Target, conjugal transfer protein: MEYKVQINSLDNFKAWSGGLTTLNTVRERGGVDTLTVICEDIFSGDIPTETTINDWLWFDSDFIYQALGYDDLLEAS

Starting antibody Fv, numbered sequentially along each chain: VH: QVQLVQSGAEVKKPGASVKVSCKAFGYTFTNYVMHWVRQAPGQGLEWVGWIIPVTGKTNYAQKFQGRVTMTRDTSISTAYMELSRLRSDDTAVYYCARQSDGSTALGIWGQGTMVTVSS VL: DIQMTQSPSSVSASVGDRVTIACRASESNIDGLNWYQQRPGKAPQLLIYAVDNLESGVPSRFSGSGSGTDFTLTINSLQPEDFATYYCQQEYDKRFTFGGGTKLEIK

Modelled complex:
Amino acid sequence: MEYKVQINSLDNFKAWSGGLTTLNTVRERGGVDTLTVICEDIFSGDIPTETTINDWLWFDSDFIYQALGYDDLLEAS
Amino acid sequence: QVQLVQSGAEVKKPGASVKVSCKAFGYTFTNYVMHWVRQAPGQGLEWVGWIIPVTGKTNYAQKFQGRVTMTRDTSISTAYMELSRLRSDDTAVYYCARQSDGSTALGIWGQGTMVTVSS
Amino acid sequence: DIQMTQSPSSVSASVGDRVTIACRASESNIDGLNWYQQRPGKAPQLLIYAVDNLESGVPSRFSGSGSGTDFTLTINSLQPEDFATYYCQQEYDKRFTFGGGTKLEIK
Repeated sequence: MEYKVQINSLDNFKAWSGGLTTLNTVRERGGVDTLTVICEDIFSGDIPTETTINDWLWFDSDFIYQALGYDDLLEAS
Repeated sequence: QVQLVQSGAEVKKPGASVKVSCKAFGYTFTNYVMHWVRQAPGQGLEWVGWIIPVTGKTNYAQKFQGRVTMTRDTSISTAYMELSRLRSDDTAVYYCARQSDGSTALGIWGQGTMVTVSS
Repeated sequence: DIQMTQSPSSVSASVGDRVTIACRASESNIDGLNWYQQRPGKAPQLLIYAVDNLESGVPSRFSGSGSGTDFTLTINSLQPEDFATYYCQQEYDKRFTFGGGTKLEIK
């Protein structure tokens, strides 16, 4: 299944578990459009699955917060 | 067919380093988190760490922080684990394992690589 | 890192018996707990993911249950090929922990 068929923005991405936690944090701060661009840049070489996106949101959240300028979240966790 | 094939057995002396490889077949290597798990003879499973192949991001068990380095080469679909300053209690079978679709479970395992540390 | 307490450490049972293995986590996670089977001399194999979902190809005599910090693996009608060691495993704060294992011996 290609990710692009269902998602034009990560605001529509059906995240779960720790991936949902990250996505909701970004939603609350208004960063989803920027996050979508970052996601597209990272996965431009291969077509990711929904799991690929969710694992990235989950396990690489510190990179995401740093890239979005949420420095307060990098030391608190 | 999805498969992980690991490098062969190693015999090392204390203080040395070892680098184990894990080559992925039958799936897109960059789409899935790769884990390393070890098992000392007669002992249980012990998680060592994971790597996200597309970015190279890693996370290690506290016990191995400072001694383990996980890398990958995406051009050949291969993950690596290097363990330094080896001790006799690092003698174990080292497995790579791919994280499953849609869960934190480890659904695909390599055959294991025996690393023996003896003087 | 979380602690995973698995009990019993070993159990002897007969073919046809029902066997239950317990796992207790020091912290609860979002995804729940996974179970693995390891036969002697072989790599581990995933049995159950996210508490109660059977991995493809796993016989229906295996089942998982539990919530919060307390989980069980049940084998109904034990078969000779089920002689193995069983491990629970959980993620917490992006780190992973296995239980100490339960060795199942056939009488």

All structures and binding changes here are computed predictions, not measurements.

## Trial 1: VH V33->I

VH V33, in CDR-H1, rests against target D55 and F59. The binder with V33->I should bind more avidly than the starting design, and the substitution is kept. Isoleucine touches the same residues, so its extra carbon may fill the space better, although contacts also shift elsewhere.

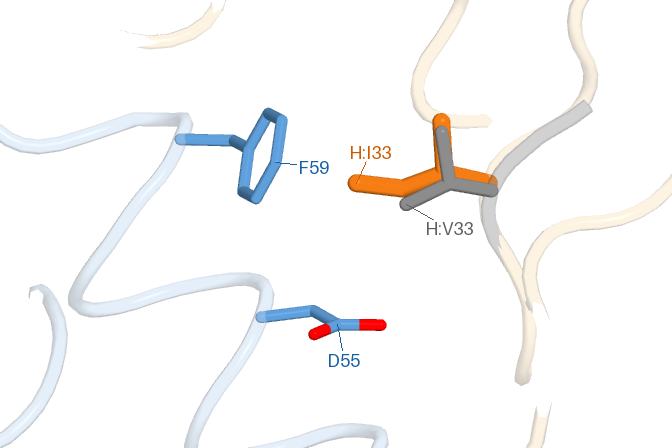
VH V33->I beside target D55 and F59, with the old side chain gray, the new one orange and target residues blue. The close-ups each come from a single predicted structure, whose polar contacts are dashed; the text follows the consensus of the predictions, so the two can differ.

## Trial 2: VH G102->A

In CDR-H3, the backbone of VH G102 hydrogen-bonds to target T51. The alanine variant is predicted to bind worse than the best design so far. Alanine only grazes target W16 and T51, and the hydrogen bond disappears. CDR-H1 also loses contacts with target D46 and I47, suggesting a shifted fit.

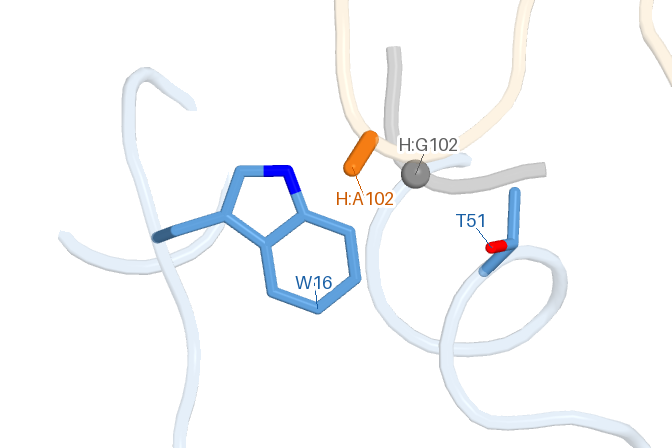
VH G102->A with target W16 and T51.

## Trial 3: VH I52->H

VH I52, in CDR-H2, lies against target F59 and D60. With histidine here, binding is expected to be far poorer. The variant cannot be placed reliably, but a polar ring may be a poor substitute for an aliphatic group beside phenylalanine.

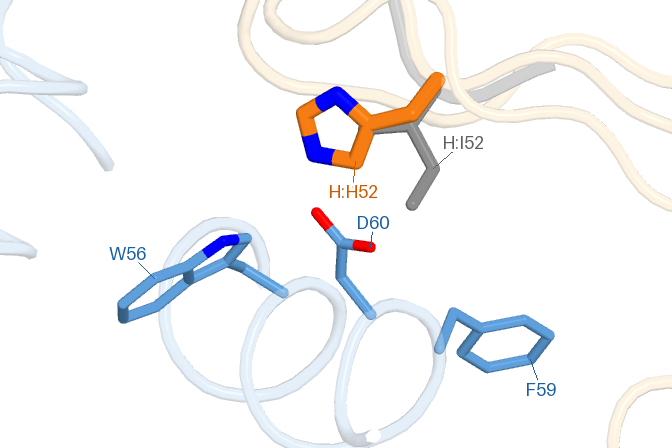
VH I52->H laid onto the earlier design's pose, with target W56, F59 and D60.

## Trial 4: VH V54->H/T104->K

VH V54 (CDR-H2) contacts target I42 and F43, while VH T104 (CDR-H3) contacts target W58 and F59. When both substitutions are modeled, the complex is strongly destabilized, and no dependable structure emerges. Each puts a larger polar group against hydrophobic residues, so either could be responsible.

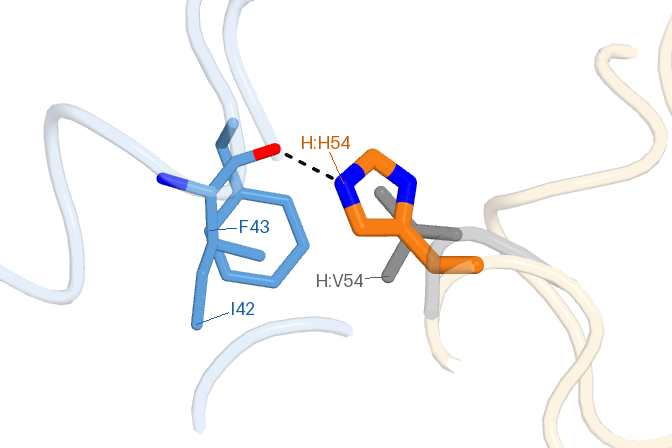
VH V54->H with target I42 and F43.

## Trial 5: VH I33->H

VH I33 sits against target D55 and F59. After I33->H, the binder is predicted to bind far more loosely. Its placement is uncertain, but as at VH 52, the surface around target F59 seems to prefer an aliphatic side chain to imidazole.

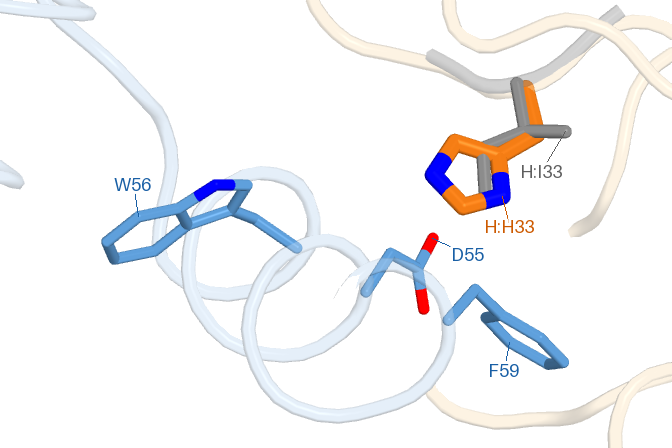
VH I33->H with target D55, W56 and F59.

## Trial 6: VH K57->Y

VH K57, in CDR-H2, leans on target D60. The model estimates that tyrosine diminishes binding. It keeps that contact and adds a hydrogen bond to target D62, so the contacts do not explain the loss.

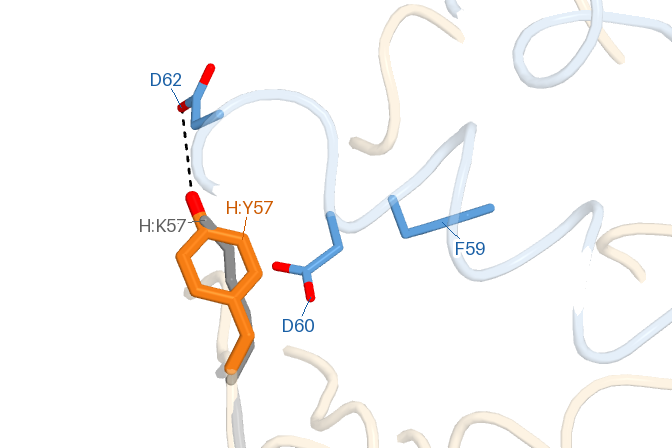
VH K57->Y with target F59, D60 and D62.

## Trial 7: VH N31->S

VH N31, in CDR-H1, hydrogen-bonds to target E2, T52 and the I47 backbone. The binder with N31->S is expected to bind far less avidly than the best design so far. No trustworthy pose results; serine is probably too short to reproduce the amide's network.

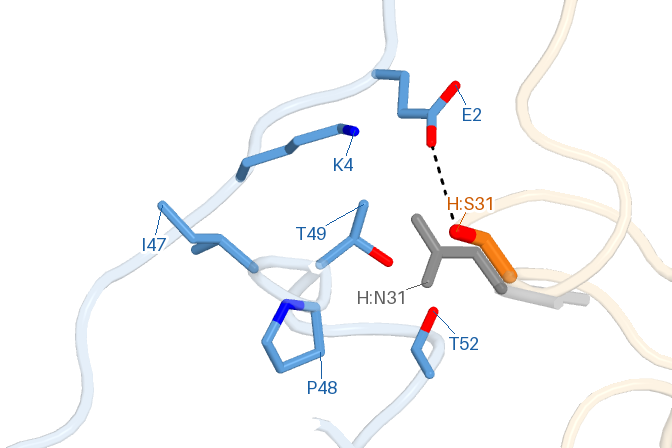
VH N31->S with target E2, K4, I47, P48, T49 and T52.

## Trial 8: VH T28->I/G102->L

VH T28, in CDR-H1, hydrogen-bonds to target K4 and touches D46, while the VH G102 backbone bonds to target T51. The prediction for this variant is worse binding. Leucine keeps the backbone bond and reaches target W16. Isoleucine still touches target D46 but has no hydroxyl for K4. That loss may matter, though the two effects cannot be separated.

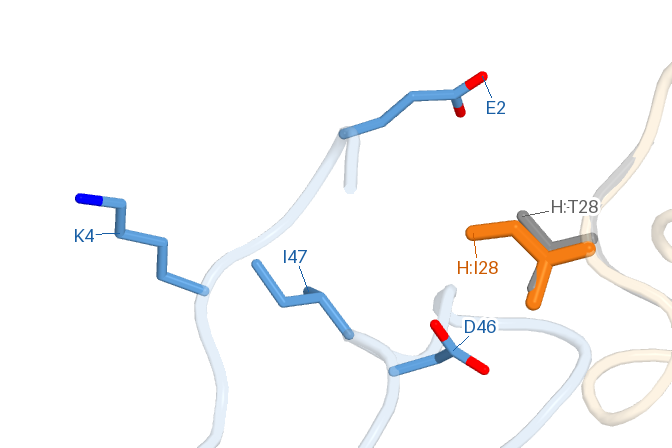
VH T28->I with target E2, K4, D46 and I47.

## Trial 9: VH Y27->F

VH Y27, in CDR-H1, only brushes target E2. If it becomes phenylalanine, binding is expected to be poorer. The faint contact remains and VH Y32 gains a hydrogen bond to target E2, but VH N31 loses its bond to the target I47 backbone. The hydroxyl may help position the loop.

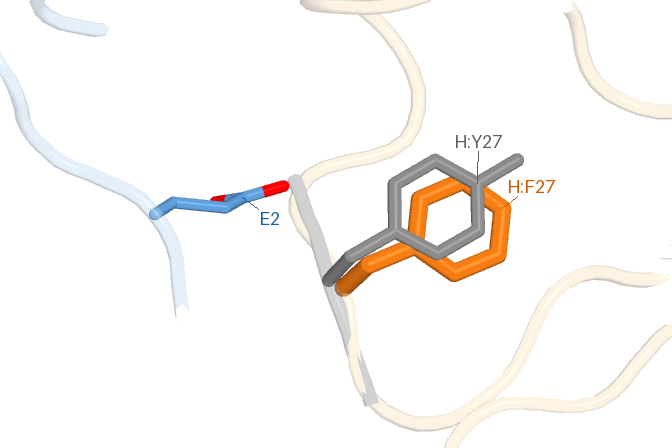
VH Y27->F with target E2.

## Trial 10: VH T28->K

Lysine replaces VH T28, the partner of target K4 and D46. The modeled complex is destabilized. A salt bridge to target D46 forms, but VH T30 loses its hydrogen bond to that residue, and VH N31 its bond to target I47. The charge pair apparently cannot repay these losses and the missing bond to target K4.

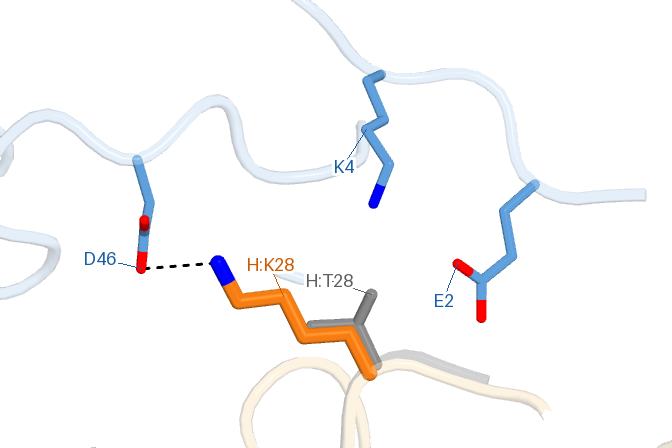
VH T28->K with target E2, K4 and D46.

## Trial 11: VH K57->S

VH K57 touches target D60 without forming a salt bridge. After K57->S, the binder is predicted to bind tighter, and this becomes the best design so far. Serine hydrogen-bonds to target D60, and nearby VH T55 now meets target F63. A short side chain may let CDR-H2 settle closer than lysine or tyrosine allows.

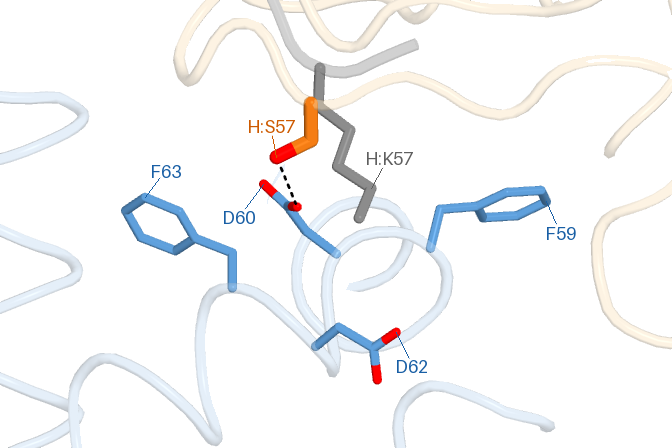
VH K57->S with target F59, D60, D62 and F63.

## Trial 12: VH G102->Y

VH G102 offers target T51 only a backbone hydrogen bond. The model estimates that tyrosine boosts binding, and the substitution is carried forward. In this structure the tyrosine makes no consistent target contact, and VH T30 loses its bond to target D46, leaving the gain unexplained.

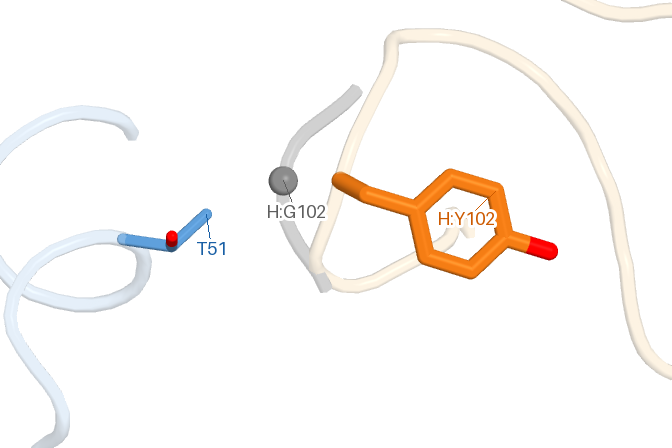
VH G102->Y with target T51.

## Trial 13: VH Y32->A/VL K94->R

VH Y32 (CDR-H1) has no lasting target contact, while VL K94 (CDR-L3) lies along target W58 and F59 and hydrogen-bonds to S61. The binder with both substitutions is expected to bind more avidly, and both are kept.

Alanine makes no regular contact either. Arginine retains lysine's contacts, adding a hydrogen bond to the target F59 backbone and a salt bridge with D62. Its guanidinium plausibly helps, but neither substitution is tested alone. Elsewhere, the VH T28 backbone bonds to target E2 and VH Q99 meets target F59, while VH N31 releases target I47.

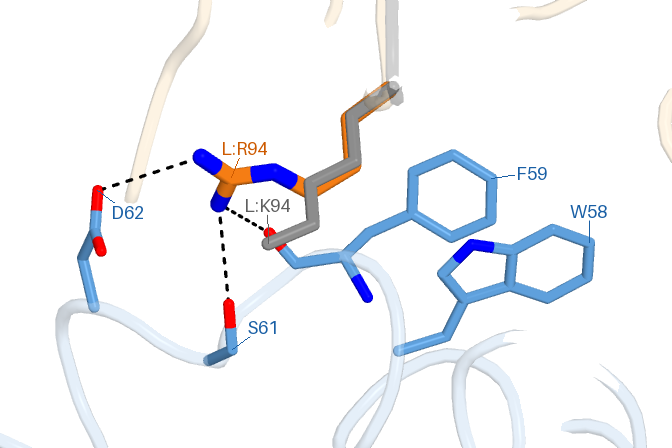
VL K94->R with target W58, F59, S61 and D62.

## Trial 14: VH I52->P

VH I52 still presses against target F59 and D60. The proline variant is predicted to bind worse. Proline leaves target F59 and scarcely reaches D60, suggesting that this position needs reach as well as nonpolar character.

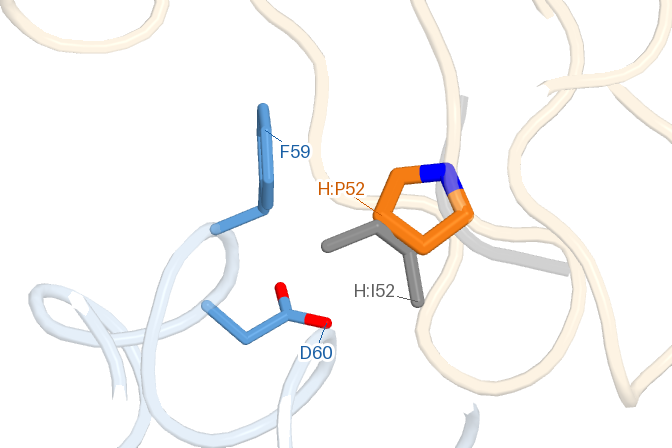
VH I52->P with target F59 and D60.

## Trial 15: VH D101->I

VH D101, in CDR-H3, rests on target T51. With isoleucine here, binding is expected to be far poorer. Its backbone hydrogen-bonds to target T51, but neighboring VH Y102 loses the contact with target W16 and the bond to E50 that it makes in the best design so far. Aspartate may support the loop shape that presents the tyrosine.

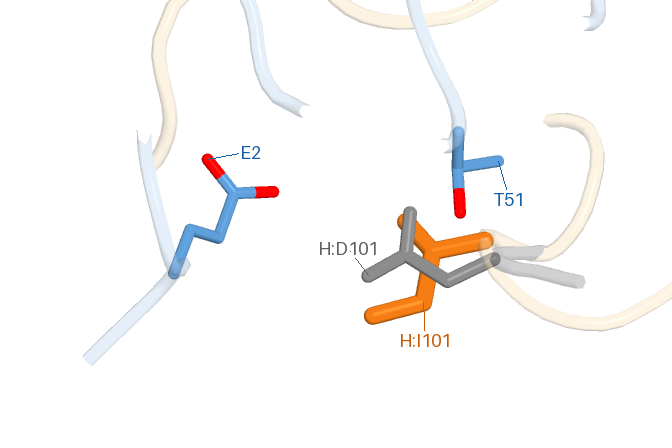
VH D101->I with target E2 and T51.

## Trial 16: VH Y27->N

VH Y27 makes only glancing contact with target E2. When Y27->N is modeled, the complex is greatly destabilized. Asparagine finds no stable partner on the target, VH T28 loses its backbone bond to target E2, and VH N31 no longer rests on target T52. The ring probably braces CDR-H1.

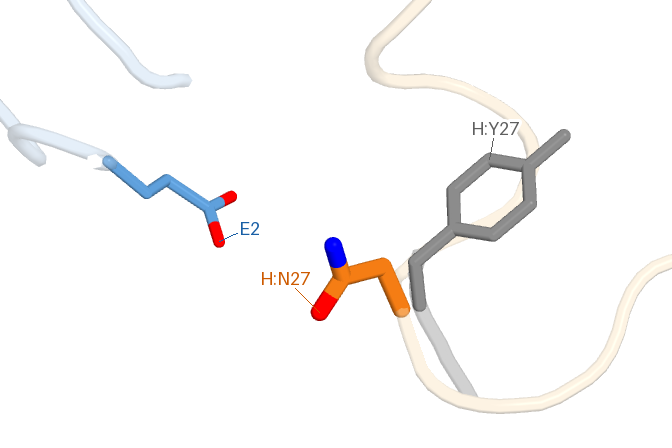
VH Y27->N with target E2.

## Trial 17: VH W50->L

VH W50, in CDR-H2, sits against target F59. After W50->L, the binder is predicted to bind about as before, and tryptophan stays. Leucine hardly reaches target F59, which suggests that this particular contact is dispensable.

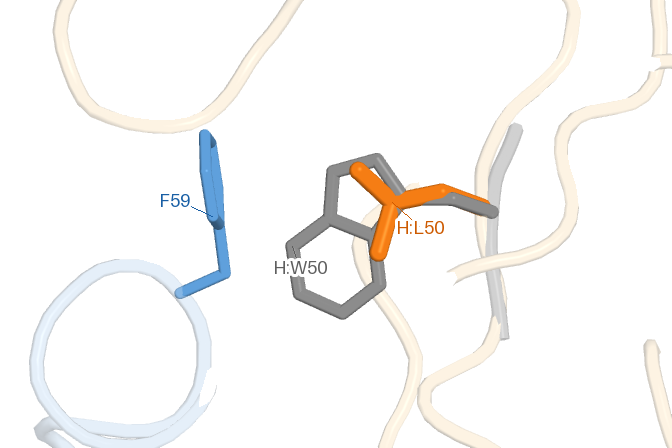
VH W50->L with target F59.

## Trial 18: VH Y27->R

Arginine replaces VH Y27, which skims target E2. The model estimates that this sharply diminishes binding. Despite its complementary charge, arginine does not engage that glutamate, and VH T28 and N31 lose the same contacts as with asparagine. This again points to a structural role for tyrosine.

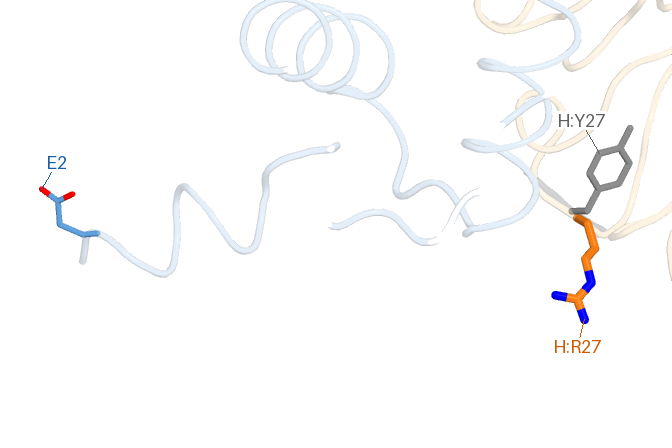
VH Y27->R with target E2.

## Overall result

The best design carries VH Y32->A/V33->I/K57->S/G102->Y and VL K94->R, and is predicted to bind far better than the start, with a confidently modeled interface.

Its sequence: VH: QVQLVQSGAEVKKPGASVKVSCKAFGYTFTNAIMHWVRQAPGQGLEWVGWIIPVTGSTNYAQKFQGRVTMTRDTSISTAYMELSRLRSDDTAVYYCARQSDYSTALGIWGQGTMVTVSS VL: DIQMTQSPSSVSASVGDRVTIACRASESNIDGLNWYQQRPGKAPQLLIYAVDNLESGVPSRFSGSGSGTDFTLTINSLQPEDFATYYCQQEYDRRFTFGGGTKLEIK

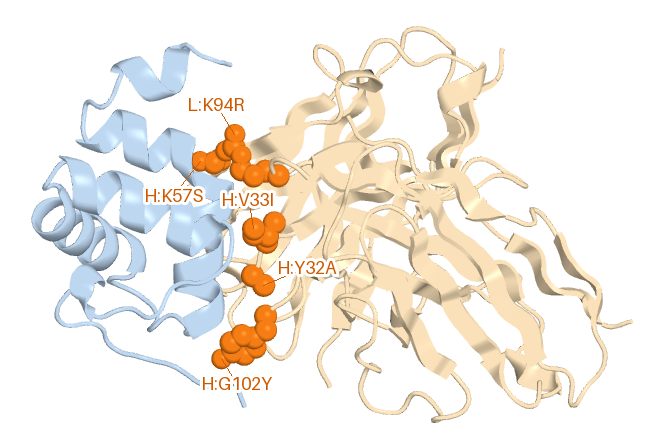
The whole final complex, with the target pale blue, the binder pale orange and side chains that differ from the start as orange spheres.

## What this target wants

The predictions favor nonpolar packing around target F59, especially from isoleucines at VH 33 and 52, while VH 50 accepts tryptophan or leucine. VH V54 covers target I42 and F43, and VH T104 meets target W58. At the target's acidic D60 and D62, they favor a small hydrogen-bonding residue at VH 57 and probably arginine at VL 94, tested only alongside VH A32.

Along the target's polar surface, they favor VH T28 and N31 for hydrogen bonds, with VH Y27 apparently supporting their loop. CDR-H3 fares best with VH D101 by target T51 and VH Y102 by target W16 and E50.

They disfavor histidine at VH 33 or 52, proline at VH 52, tyrosine at VH 57, serine at VH 31, isoleucine at VH 101 and alanine at VH 102. They also argue against trading the CDR-H1 hydrogen bonds for a salt bridge, or replacing VH Y27 merely because it has little contact with the target.